Student: What surface does this minibinder cover on its target, a response regulator receiver domain-containing protein from Solirubrobacter?

The target sequence is: MLPAMTRIVVIDPQPAVRAGLAMMLRTEPGLVPVGVAVGAKDGLELVERQRPDVVLLDAGELALTRRLRALEHAPRVVLYAGVDDPALNVTARVAGADGLVSKHADAELLYAALRAVGRGGTALPALDRAQLDAVAHRVEPEDLALLAMLVDRTEPADVAAALRQNPRKLARRIERLLVRLRPPRATVA

The starting binder is: MKEELKKEIKKVKEEIDDEMEEIYKLLRKSGKFSVYDFLDFMAQIFQEIEEIAEDLDDTESAKEAAKQLKEILEFLEKLKKQVKEELKKKKKK

Here is the predicted structure of the unmutated complex.
């Protein structure tokens, strides 16, 4: 009948990106930008108020993904990356993102990702060996099982059960894992 | 007096946003385009606007700002026309 509407909040520190994405999404069938925010604080407030289907989140705010997923009316999360970081596909999965799109990608890829994630699917690129190799040496042996489950997108409750950890301790462990997975600062070029 | 100038500046900025949206719609019709290039274009326009908006409590500064913003709007209107012509050229070939 009528196409489903996907309500989107954009969270990005750059004014031009916030304005440009809102403008682009406003003109696309089935996509409805319902607000924009600069960062974590105003982003969380906006998401709780608007209850969007999807948050399009600047990848520099990747850690916010976990806070968004902890909300009662948790949105789906698509990360939008301006830099080519081989570890990002792994870290996106560990953070619990539902999609990952490059800011250098064709616009159709972004819209397709937002529509797919808005319907409950995922838009994460296939995980390849170079991406795994980029992070392999940063993972402590005791975290390998956690990493494997998160990369396979095991549900949080099942992860907690498998590791015999309460959800709060698991959340802190995942946050520490995310810190260890950050790329070296010398990879700016 | 100053309130009228502030309303005019706000209105011209809104018109600039509207023109950029129209340009996006035209580029969208052209098929594939780079989101990065469009966002970079947006950033360049925002930079030019930022360089204009100084002290709106000073009437002469506000008048100059309004004039410069209108020049940006005119540029965008001309660019929109060029994009339309490029689309028509591709269809006729």

Tutor: Two binder helices and their connecting loop lie over a largely nonpolar target helix, a nearby loop and the start of another helix, with charged residues around the rim. All the structures and outcomes here are computed predictions, not measurements.

Student: What happens with the mutations E21L and R28A in the binder's first helix?

Tutor: They are expected to reduce affinity. In the parent, meaning the best design so far, Glu21 forms a salt bridge with target Arg26, and Arg28 pairs with target Glu28 and Glu108. Neither replacement carries a charge, and the variant has no reliably predicted binding mode. Either loss could be responsible.

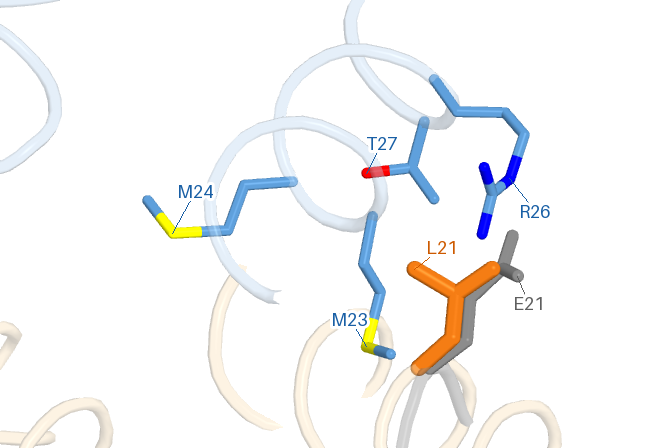
E21L laid onto the parent's pose, with the old side chain gray, the new one orange, and target Met23, Met24, Arg26 and Thr27 blue. Dashes in these pictures mark polar contacts in a single prediction; the text goes by what most predictions agree on, which may be fewer bonds.

Student: And E21K alone?

Tutor: Predicted affinity falls. The binder's placement is uncertain, but a positive side chain now replaces the partner of target Arg26, which plausibly turns attraction into repulsion.

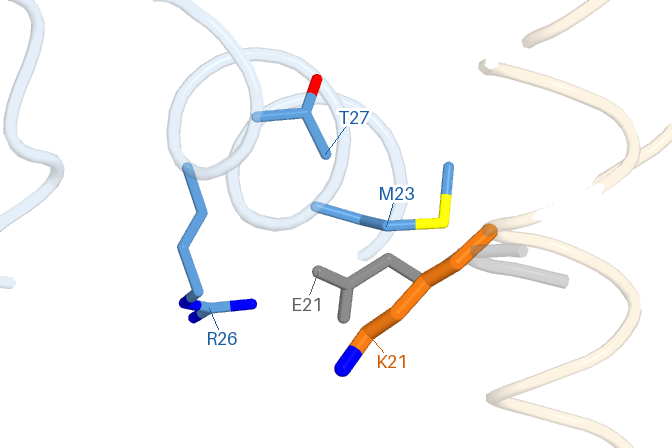
E21K beside target Met23, Arg26 and Thr27.

Student: What about R28Y with V35M, in the second helix?

Tutor: This pair is also expected to reduce affinity. Tyrosine cannot make the salt bridges of binder Arg28, and methionine may be too long where Val35 sits against target Met24 and Ala107. With no dependable pose, both reasons are inferences.

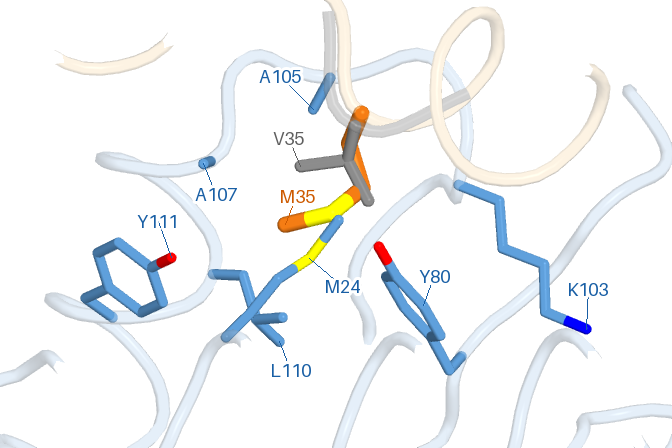
V35M among target residues including Met24, Ala107 and Leu110.

Student: How do R28K, V35I and D57N fare together?

Tutor: Weaker binding is predicted, with no settled arrangement of the complex. In the binder, Lys28 keeps the charge but lacks arginine's forked hydrogen-bonding group, Ile35 adds bulk at a packed position, and loop residue Asp57 has no consistent target contact to lose. Their effects cannot be separated.

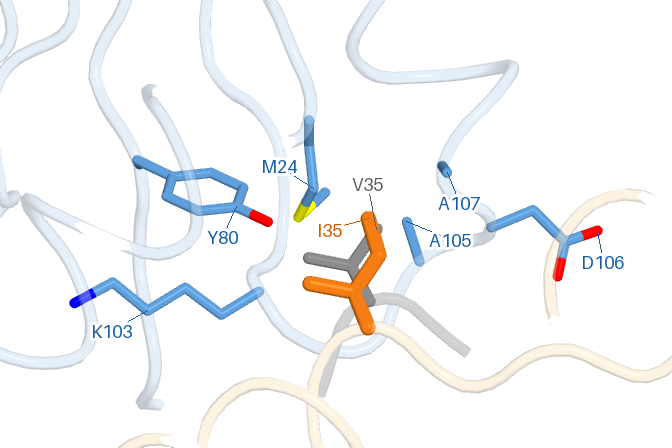
V35I with nearby target residues including Met24, Tyr80 and Ala107.

Student: What does K32N do in the connecting loop?

Tutor: It is expected to lower affinity. Binder Lys32 lies against target Asp106, and a shorter, neutral asparagine may give up a favorable attraction. The variant's position is too uncertain to confirm that.

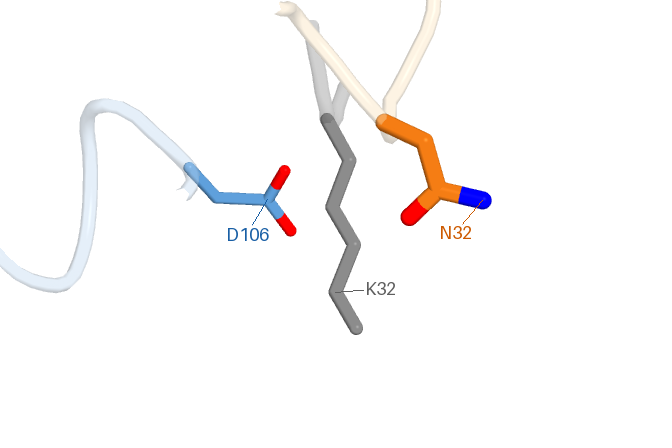
K32N next to target Asp106.

Student: And M20L with Y24F, both in the first helix?

Tutor: These are expected to enhance affinity, and the variant becomes the parent. Binder Leu20 keeps the contact with target Met23. Phe24 gives up tyrosine's hydrogen bonds to target Glu28 and Tyr111, still rests on target Met24 and Thr27, and adds Met23. Binder Arg28 gains a hydrogen bond to target Thr27 but loses its bridge to Glu108. The methionine-rich patch may prefer these hydrocarbon side chains, though neither mutation can take the credit alone.

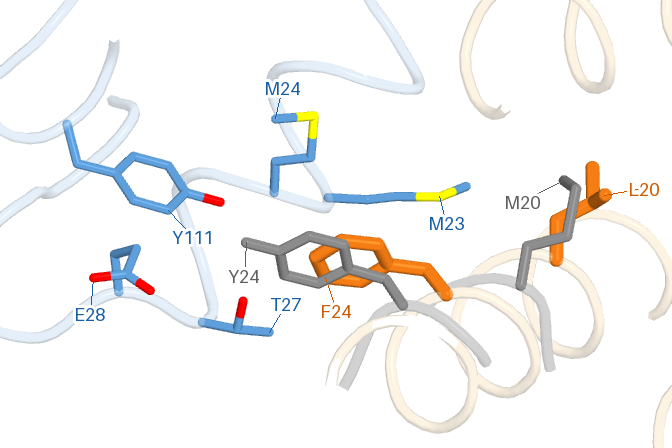
Y24F and M20L with target Met23, Met24, Thr27, Glu28 and Tyr111.

Student: What comes of K32P on this parent?

Tutor: A drop in affinity is expected. Here neither lysine nor proline touches the target consistently, so the contacts do not explain it. Proline may restrict the loop's shape unfavorably.

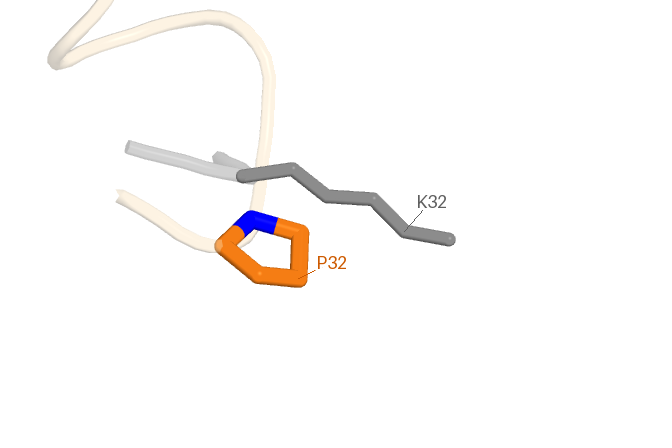
K32P, with no target residue near enough to draw.

Student: How about M1P, F33V and M42V?

Tutor: Together they are expected to enhance affinity greatly, and all three carry forward. In the binder's loop, Phe33 leans on target Ala107, whereas Val33 makes a backbone-to-backbone hydrogen bond with it. In the second helix, Met42 reaches target Ala16, Ala19 and Met23, while Val42 touches only Ala16. Binder position 1 has no lasting contact either way. Elsewhere, binder Asp17 and Phe24 gain contacts with target Met23 and Ala107, respectively. Smaller side chains may let the binder seat better, but no one mutation is isolated.

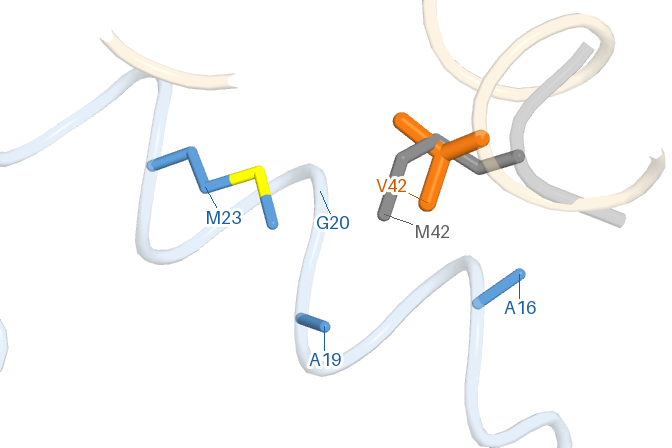
M42V facing target Ala16, Ala19, Gly20 and Met23.

Student: What does V35I do by itself?

Tutor: It is expected to reduce affinity sharply. Binder Val35 nestles among target Met24, Tyr80, Asp106 and Ala107, with a backbone hydrogen bond to Ala105. Isoleucine reaches target Leu110 but loses Tyr80 and that bond, and the parent's salt bridge from Lys32 to target Asp106 disappears too. One extra carbon seems enough to push the backbones out of register.

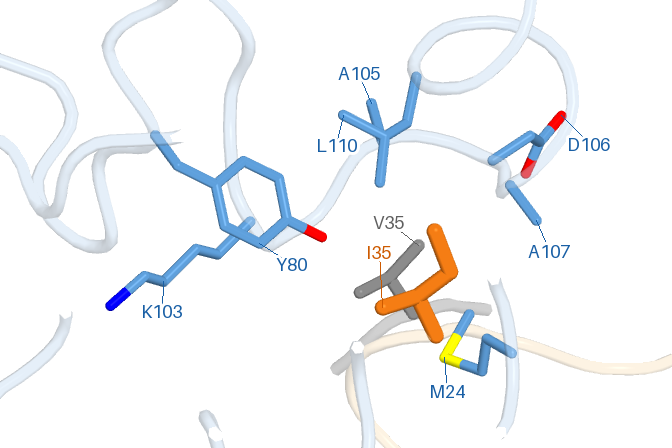
V35I amid target residues including Tyr80, Ala105, Asp106 and Leu110.

Student: And Y36W with V42W, in the second helix?

Tutor: Modelled affinity falls a long way. Binder Trp36 keeps the backbone bond to target Lys103 and the contact with His104. Trp42 hydrogen-bonds to the backbone of target Ala16 and spreads over Ala19, Gly20 and Met23. However, binder Asp17 and Leu20 both lose target Met23, so the added bulk may gain local contacts at the first helix's expense.

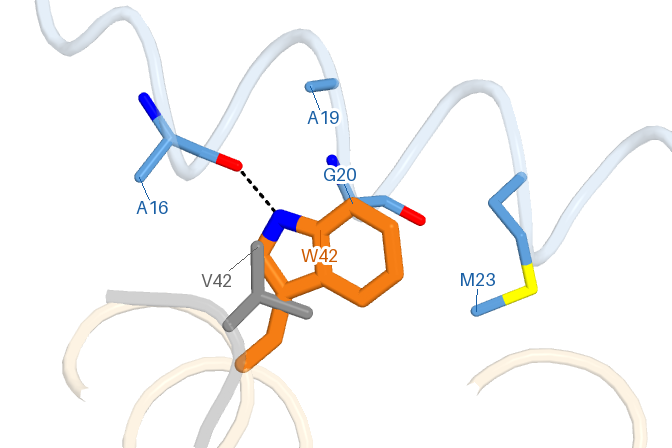
V42W alongside target Ala16, Ala19, Gly20 and Met23.

Student: What follows from F24Y and F38L?

Tutor: A large loss of affinity is expected, and no convincing pose emerges. Binder Phe24 lies on target Met24, Thr27 and Ala107, where a restored hydroxyl may now fit poorly. From the second helix, Phe38 covers target Gly20, Met23 and Met24, and leucine may leave a gap there. Either could dominate.

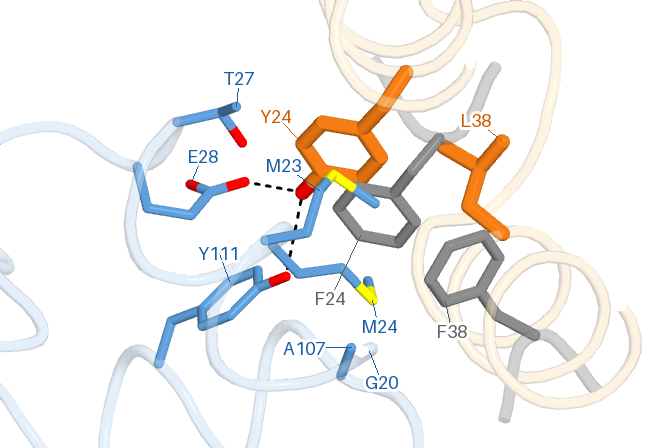
F24Y and F38L with target residues including Gly20, Met23, Met24 and Thr27.

Student: What about V42I with F46Y, farther along the second helix?

Tutor: They are expected to reduce affinity markedly. Binder Val42 meets target Ala16, and Phe46 covers target Pro15, Ala16 and Ala19. An extra carbon or a polar hydroxyl may be hard to accommodate on this nonpolar patch, but the variant cannot be placed well enough to tell.

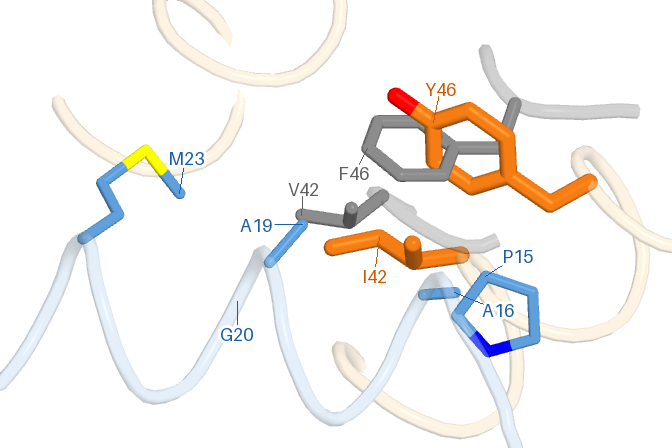
F46Y and V42I near target Pro15, Ala16, Ala19, Gly20 and Met23.

Student: And L39I with A43F, on that same helix?

Tutor: Much weaker binding is predicted. Binder Leu39 fits against target Val17, Gly20 and Leu21, while isoleucine, branching closer to the backbone, loses Gly20. Binder Ala43 only grazes target Ala16, and Phe43 presses against it. The changed branching or the larger ring may disturb the close approach of the helices.

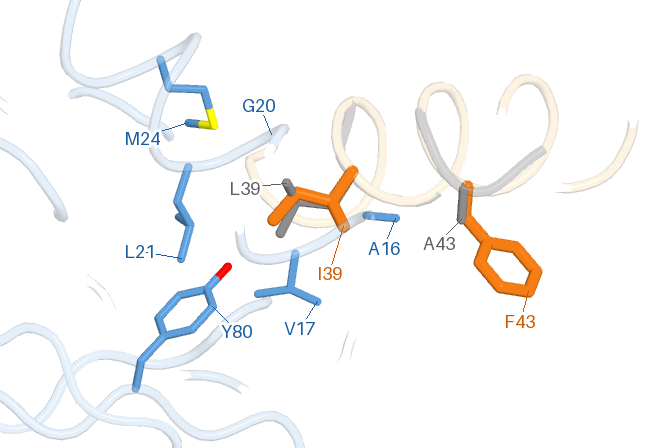
L39I and A43F with target residues including Ala16, Val17, Gly20 and Leu21.

Student: How does K25V, in the first helix, turn out?

Tutor: It is expected to enhance affinity and joins the parent. Binder Val25 touches target Thr27 just as lysine does, and binder Glu21 gains a contact with that threonine. A compact nonpolar side chain may suit threonine's methyl group better than a long, charged one.

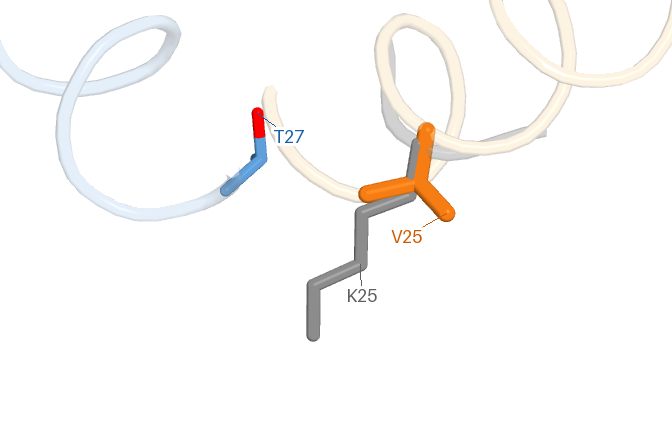
K25V beside target Thr27.

Student: What about F46T?

Tutor: Expected affinity drops steeply. Threonine is small and polar, so it probably cannot replace the ring's cover over target Pro15, Ala16 and Ala19. The predictions give this variant no trustworthy placement.

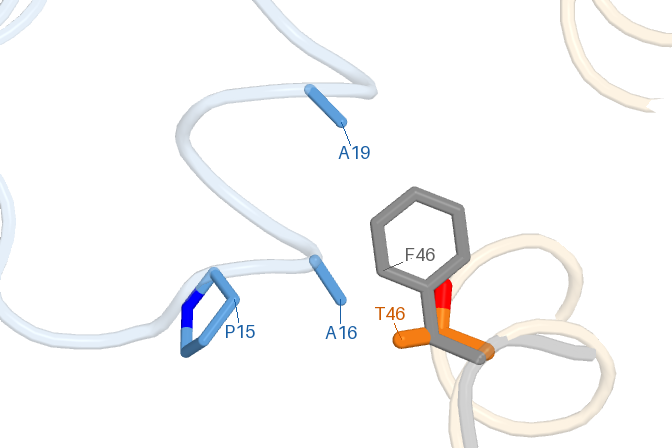
F46T with target Pro15, Ala16 and Ala19.

Student: Which design is best overall?

Tutor: The one carrying M1P, M20L, Y24F, K25V, F33V and M42V. It has a confidently modelled interface and is expected to bind far more strongly than the starting binder.

Its sequence is: PKEELKKEIKKVKEEIDDELEEIFVLLRKSGKVSVYDFLDFVAQIFQEIEEIAEDLDDTESAKEAAKQLKEILEFLEKLKKQVKEELKKKKKK

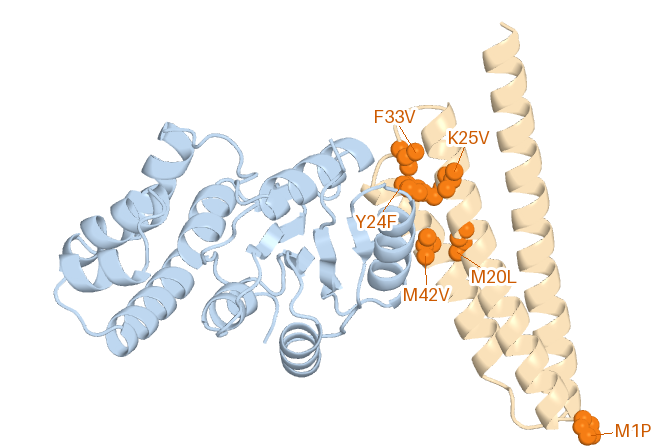
The whole final complex, with the target pale blue, the binder pale orange and side chains that differ from the start as orange spheres.

Student: So what does this target want from a binder?

Tutor: The predictions favor closely fitted nonpolar side chains along the target helix from Pro15 to Thr27. The binder's first helix offers Leu20, Phe24 and Val25 to the stretch bearing target Met23, Met24 and Thr27. Its second helix puts Phe38 and Leu39 around target Gly20, a compact Val42 on target Ala16, and the Phe46 ring over the Pro15 end. Several of these preferences rest on combined mutations.

They also favor backbone hydrogen bonds from binder Val33, Val35 and Tyr36 to target Ala107, Ala105 and Lys103, respectively. At the rim, they favor complementary charges: binder Glu21 for target Arg26, binder Arg28 for target Glu28 and Glu108, and binder Lys32 for target Asp106.

The binder changes to avoid, on these predictions, are removing or reversing those charges, enlarging Val35, trading Phe46 for a small polar residue, and probably adding bulk at positions 42 and 43, even when it brings more contacts.